The target is the human KIAA0992 protein.

Target sequence: GSSGSSGFRPHFLQAPGDLTVQEGKLCRMDCKVSGLPTPDLSWQLDGKPVRPDSAHKMLVRENGVHSLIIEPVTSRDAGIYTCIATNRAGQNSFSLELVVAAKESGPSSG

Starting minibinder sequence: NLSQKDRELIQDAFVLALKLAGGDEKLKKLAKSIMEKFIDRVVKSEEDKKDLLEDINEYHNEMIKMDKEAAAQ

All structures and binding effects described here are computed, and none has been measured.

## Variant 1: E8R+D55N+M63K

The predicted affinity of E8R+D55N+M63K falls sharply relative to the starting design, the initial baseline. In that design, binder Glu8 lies against target Arg9, Asp55 hydrogen-bonds to target Ser5 and the Gly7 backbone, and Met63 rests on target Leu13. The variant cannot be placed reliably on the target. Arginine may repel Arg9, asparagine may accept hydrogen bonds less strongly, and lysine brings charge to a hydrophobic contact, but these effects cannot be separated.

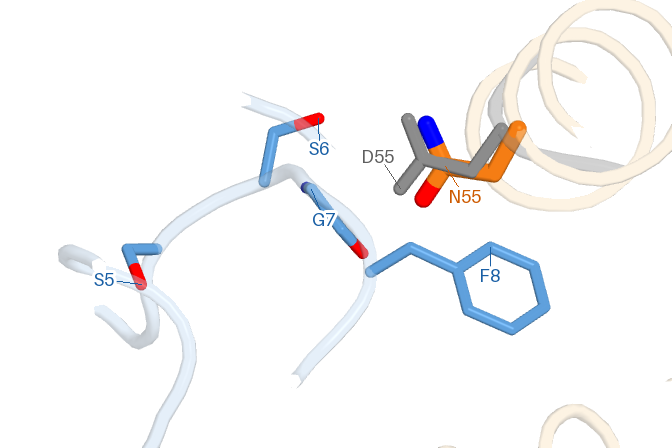
D55N near target Ser5, Ser6, Gly7 and Phe8, with the old side chain gray, the new one orange and target residues blue. Each close-up shows one of several predicted models, with close polar atoms joined by dashes; the discussion ignores those that don't recur across predictions.

## Variant 2: R7K+D12M+Y59M

With R7K+D12M+Y59M, binding would probably be severely compromised, and no dependable complex emerges. In the baseline, binder Arg7 contacts target Ser6, Asp12 forms a salt bridge with Arg9 and a hydrogen bond with His11, and Tyr59 meets Phe8 and hydrogen-bonds to Ser34. Methionine offers neither the aspartate's charge nor the tyrosine's ring and hydroxyl, so either replacement could be costly.

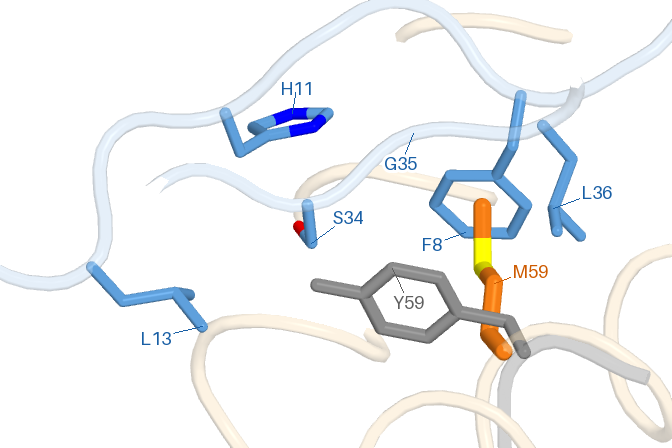
Y59M, overlaid on the earlier pose, with target Phe8, His11, Leu13, Ser34 and Leu36.

## Variant 3: D12S+V15I+M66E

For D12S+V15I+M66E, computed binding goes down steeply, leaving the variant's placement uncertain. Serine cannot reproduce the salt bridge from binder Asp12 to target Arg9. Isoleucine adds bulk where Val15 fits against target Phe8 and His11, and glutamate introduces charge where Met66 lies along target Lys32 and Asn63. The prospect of pairing with Lys32 evidently does not rescue this combination.

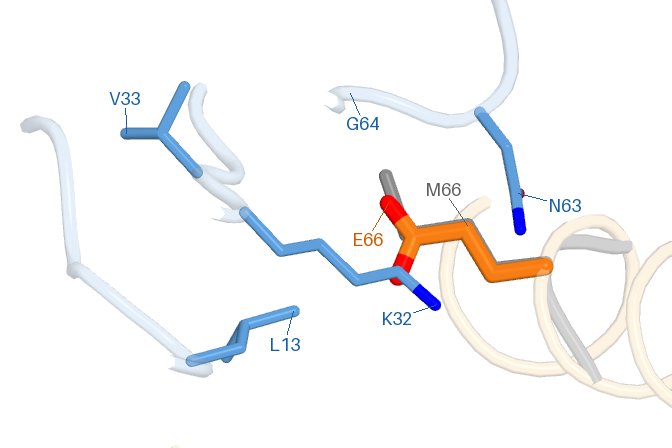
M66E, overlaid on the earlier pose, near target Leu13, Lys32 and Asn63.

## Variant 4: Q11Y+M66Y

The modelled effect of Q11Y+M66Y on binding is strongly unfavorable. Binder Gln11 normally hydrogen-bonds to the backbone of target Gly7 and leans on Phe8, while Met66 contacts target Lys32 and Asn63. Both flexible side chains become broad, rigid rings. Poor fit at either site is plausible, although no trustworthy arrangement is available to show it.

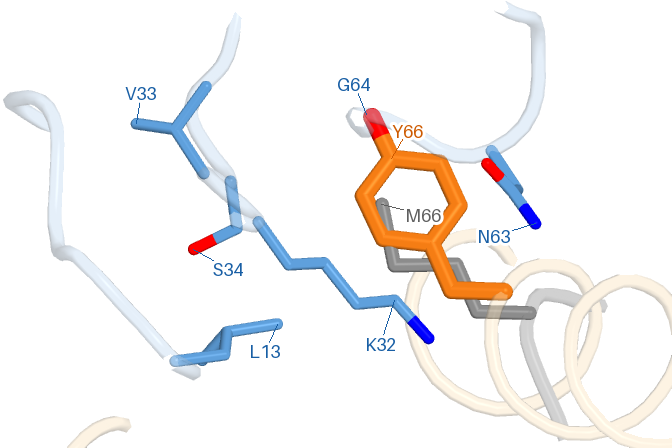
M66Y among target Leu13, Lys32, Ser34 and Asn63.

## Variant 5: Q11F+E69R

The expected affinity of Q11F+E69R is greatly decreased, and its binding mode is unresolved. Phenylalanine removes the amide through which binder Gln11 bonds to the target Gly7 backbone. Because binder Glu69 only grazes target Asn63, position 11 is the likelier cause, in keeping with the tyrosine variant, though the charge reversal may also matter.

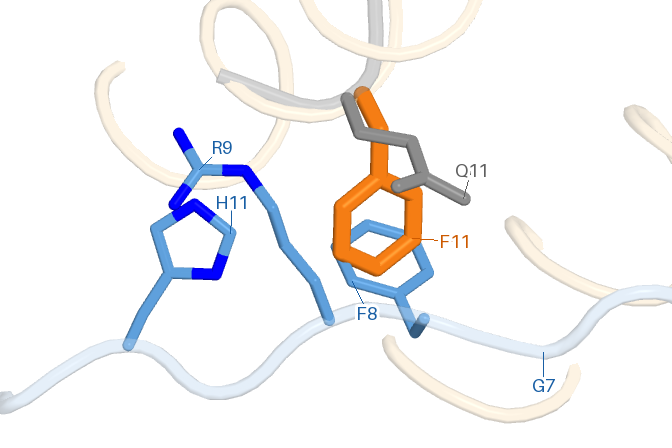
Q11F, overlaid on the earlier pose, beside target Gly7, Phe8, Arg9 and His11.

## Variant 6: K65P+M66A

If K65P+M66A were introduced, binding would probably be weakened. Alanine gives up the contacts of binder Met66 with target Lys32 and Asn63, and the distant hydrogen bond from binder Asp51 to target Ser6 also disappears. Neither lysine nor proline at position 65 engages the target consistently, but proline could distort the binder's third helix. The loss may therefore reflect side-chain truncation, backbone strain or both.

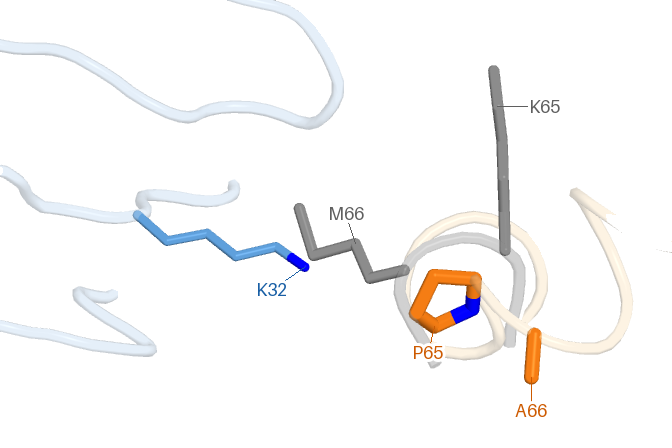
M66A and K65P near target Lys32, with the old binder overlaid on the new pose.

## Variant 7: Y59A+M66A

Under Y59A+M66A, predicted binding drops drastically, and the binder finds no convincing position. Besides shortening Met66, this variant removes the binder ring that covers target Phe8 and Ser34 and the hydroxyl that bonds to Ser34. The preceding variant also carries M66A and suffers less, which suggests that Tyr59 is an important anchor.

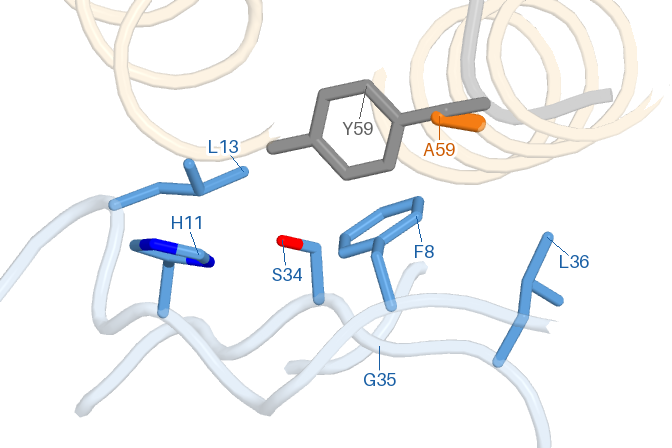
Y59A facing target Phe8, His11, Leu13, Ser34 and Leu36.

## Variant 8: Q11E+E62L

Q11E+E62L is computed to be favorable for binding. Binder Glu11 keeps the contact with target Phe8 and exchanges the Gly7 hydrogen bond for one to the Arg9 backbone, adding a salt bridge with Arg9. At binder position 62, a glutamate that only brushed target Gly35 and Leu36 becomes a leucine seated against Leu36. Binder Met66 also reaches target Leu13, while Asp51 loses its bond to Ser6. Charge pairing and hydrophobic contact may both contribute, and this variant becomes the baseline.

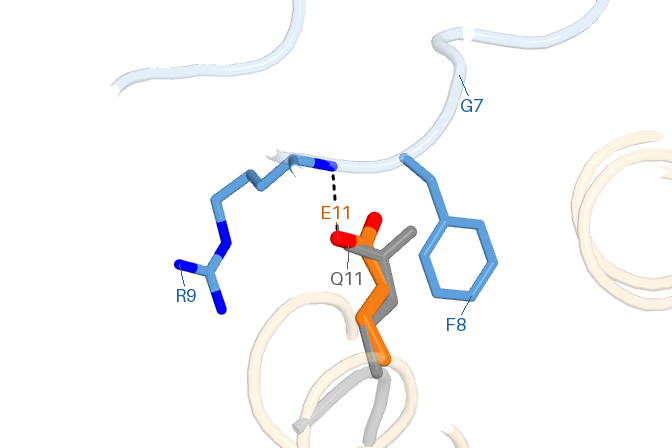
Q11E alongside target Gly7, Phe8 and Arg9.

## Variant 9: R7H+V15G

The modelled affinity of R7H+V15G declines markedly, with no well-defined complex. In the new baseline, binder Arg7 hydrogen-bonds to target Ser6 and the Gly7 backbone, which the shorter histidine may struggle to match. Glycine removes the Val15 side chain from against target Phe8 and His11 and tends to destabilize helices.

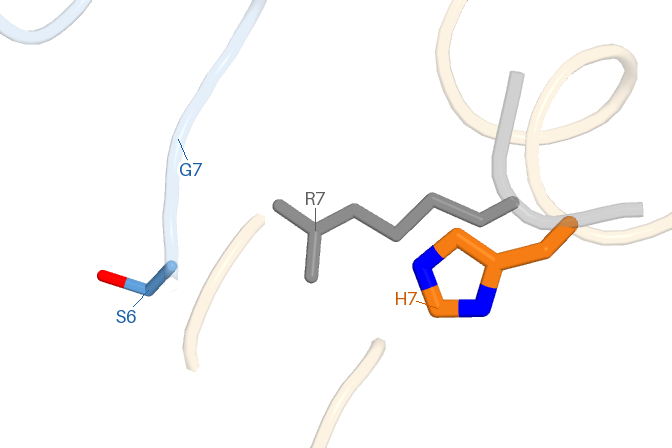
R7H near target Ser6 and Gly7.

## Variant 10: E11S+L62N+E69N

With E11S+L62N+E69N, binding would likely be impaired. Binder Ser11 still meets target Phe8 but loses the salt bridge and backbone bond to Arg9, and Asn62 makes only glancing contact with target Leu36. Binder Asn69 gains a hydrogen bond to target Asn63 and removes a like charge near the target's own Glu62. These gains apparently do not offset the losses, which include the contact of binder Met66 with target Leu13.

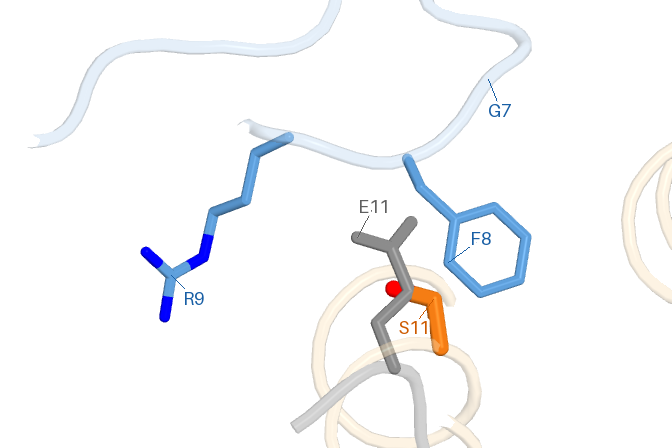
E11S beside target Gly7, Phe8 and Arg9.

## Variant 11: D55L+Y59F

For D55L+Y59F, expected binding goes down. Binder Leu55 lies against target Gly7 and Phe8 but cannot replace the aspartate's hydrogen bonds to Ser5 and the backbone of Ser6 and Gly7. Phe59 preserves contact with target Phe8, Ser34 and Leu36, yet lacks the hydroxyl that bonded to Ser34. Binder Arg7 also releases Gly7, although Glu8 gains a salt bridge with Arg9. The result suggests that nonpolar contact is an inadequate substitute for these hydrogen bonds taken together.

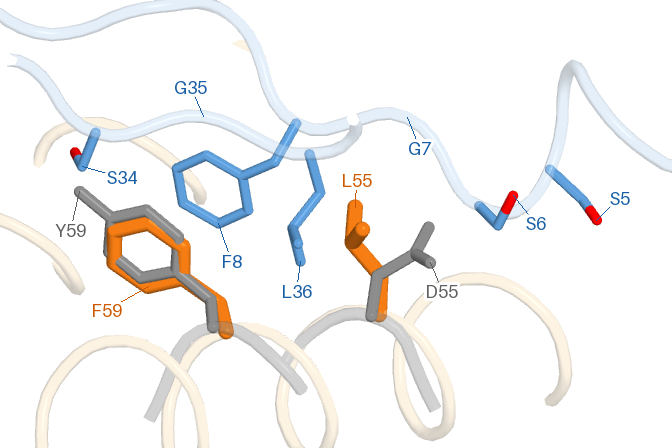
Y59F and D55L with target Ser5 through Phe8 and Ser34 through Leu36.

## Variant 12: E8N+G22E+E58N

The predicted effect of E8N+G22E+E58N on binding is favorable. Where binder Glu8 simply lay against target Arg9, Asn8 adds hydrogen bonding through both its side chain and its backbone. Glu22, replacing a loop glycine without lasting target contact, skims target Gln14. Position 58 remains at the fringe of target Leu36, and binder Tyr59 loses contact with that leucine. Asn8 offers the clearest explanation, although it is not tested alone. All three substitutions enter the baseline.

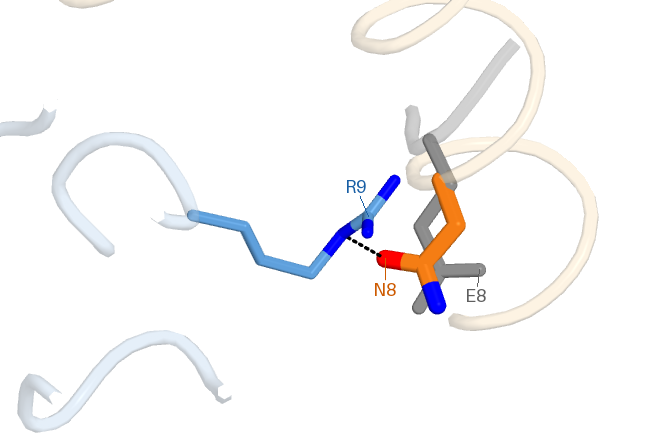
E8N next to target Arg9.

## Variant 13: E11I+D51E+M66L

The computed affinity of E11I+D51E+M66L decreases substantially, and its orientation on the target is unreliable. Isoleucine cannot make the polar side-chain interactions of binder Glu11 with target Arg9. Branched leucine may fit poorly where Met66 extends across target Leu13, Lys32 and Asn63. D51E, by comparison, lengthens a side chain whose only partner is target Gly4.

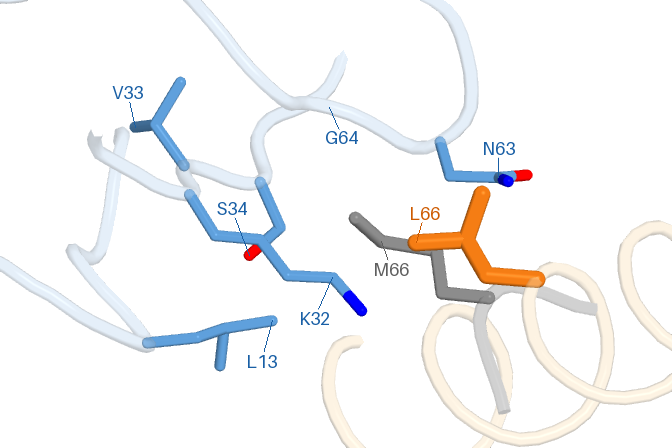
M66L near target Leu13, Lys32, Ser34 and Asn63.

## Variant 14: R7Q+N8H+Q73N

If R7Q+N8H+Q73N were made, binding would probably be reduced. Binder Gln7 bonds to target Ser6 instead of the Gly7 backbone. His8 retains a side-chain hydrogen bond to target Arg9 but loses the backbone one, and Asn73 gives up a marginal contact with target Glu62. Elsewhere, binder Glu11 loses its salt bridge, Asp55 its bond to Ser6, and Met66 its backbone bond to Asn63. Such dispersed losses suggest a small shift in how the binder sits.

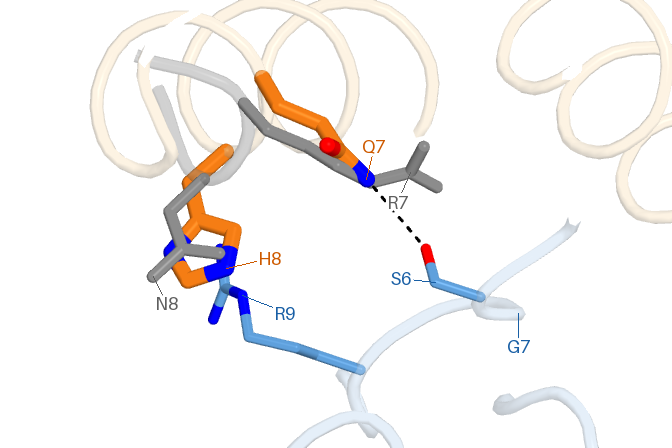
N8H and R7Q beside target Ser6, Gly7 and Arg9.

## Variant 15: D51E+E69A

With D51E+E69A, predicted binding stays about level. Binder Glu51 leaves target Gly4 and just reaches Ser5, while Ala69 maintains contact with target Asn63. Binder Asp55 loses its bonds to Ser5 and Ser6, but Lys19 gains one to the target Leu13 backbone and Glu22 forms a salt bridge with target Lys32. These changes may cancel, and the baseline is retained. The tolerance of D51E here points toward E11I or M66L as the problem in variant 13.

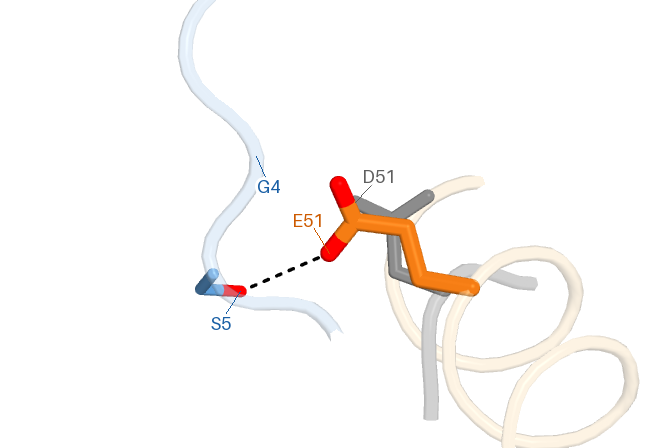
D51E near target Gly4 and Ser5.

## Variant 16: F14R+V15S+E69T

F14R+V15S+E69T is expected to be highly unfavorable for binding and yields no credible docked structure. Serine puts a small polar group where binder Val15 meets target Phe8 and His11. Binder Phe14 has only slight contact with Phe8, but arginine there could disturb the local fold or repel nearby Arg9. Since position 69 has already accepted alanine, the two substitutions in the first helix are the stronger suspects.

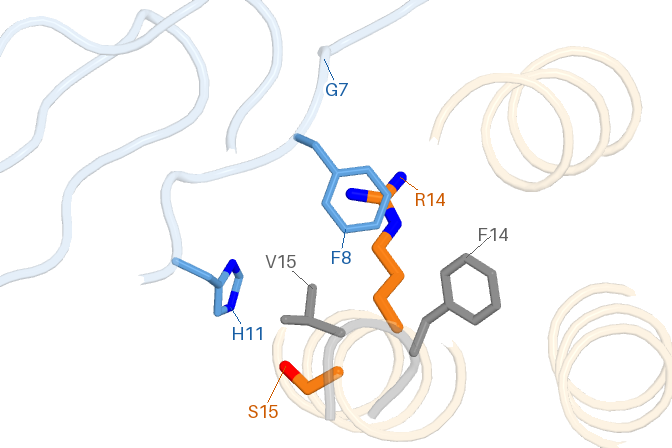
F14R and V15S, overlaid on the earlier pose, with target Gly7, Phe8 and His11.

## Variant 17: R7K+E11I+V15M

The predicted affinity of R7K+E11I+V15M is far below the baseline's, and its placement is indeterminate. Lysine may not reproduce the bond from binder Arg7 to the target Gly7 backbone, and Ile11 forfeits the charge pairing with Arg9. Methionine may be too long for the space Val15 occupies against target Phe8 and His11.

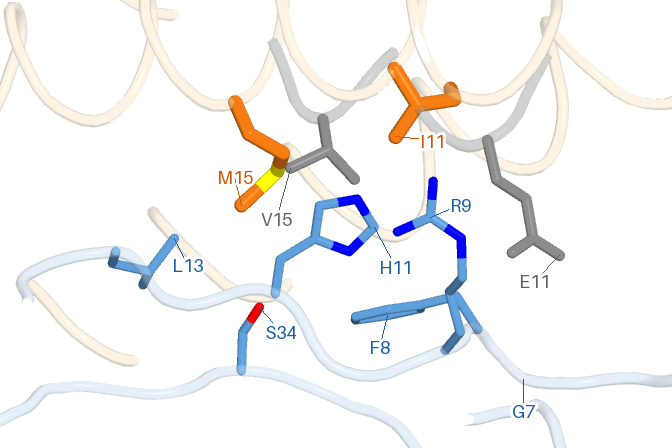
V15M and E11I among target Phe8, Arg9, His11 and Leu13.

## What the predictions favor

The best design overall is variant 12, which carries E8N+Q11E+G22E+E58N+E62L. Its interface is modelled with confidence, and it is predicted to bind far better than the starting design.

Final sequence: NLSQKDRNLIEDAFVLALKLAEGDEKLKKLAKSIMEKFIDRVVKSEEDKKDLLEDINNYHNLMIKMDKEAAAQ

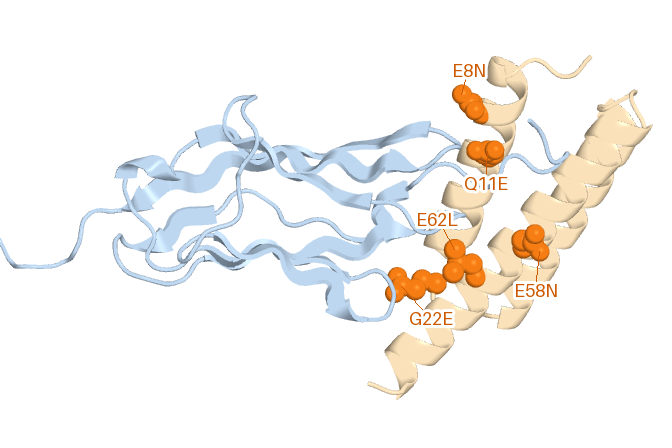
The final complex, with the target pale blue, the binder pale orange and the side chains that differ from the start as orange spheres.

The predictions favor polar partners around target Arg9: a hydrogen-bonding asparagine at binder position 8 and carboxylates at positions 11 and 12. Binder Arg7 and Asp55 supply hydrogen bonds to the target's Ser5 to Gly7 loop. Beside this network, target Phe8 is best met by a compact hydrophobic Val15, together with Ile56 and Tyr59, whose hydroxyl also reaches Ser34. Further along, the favored residues are leucine at position 62 against target Leu36, methionine at 63 against Leu13, and a long, flexible methionine at 66 spanning Leu13, Lys32 and Asn63. Binder positions 51 and 69 appear more permissive.

The predictions disfavor combinations that put aromatic or aliphatic residues at position 11, remove the charge at 12, change the size or polarity of Val15, strip hydrogen-bonding groups from 55 and 59, replace Arg7 or Met66, or place proline in the third helix. Because every variant combines substitutions, these preferences remain inferences about individual positions.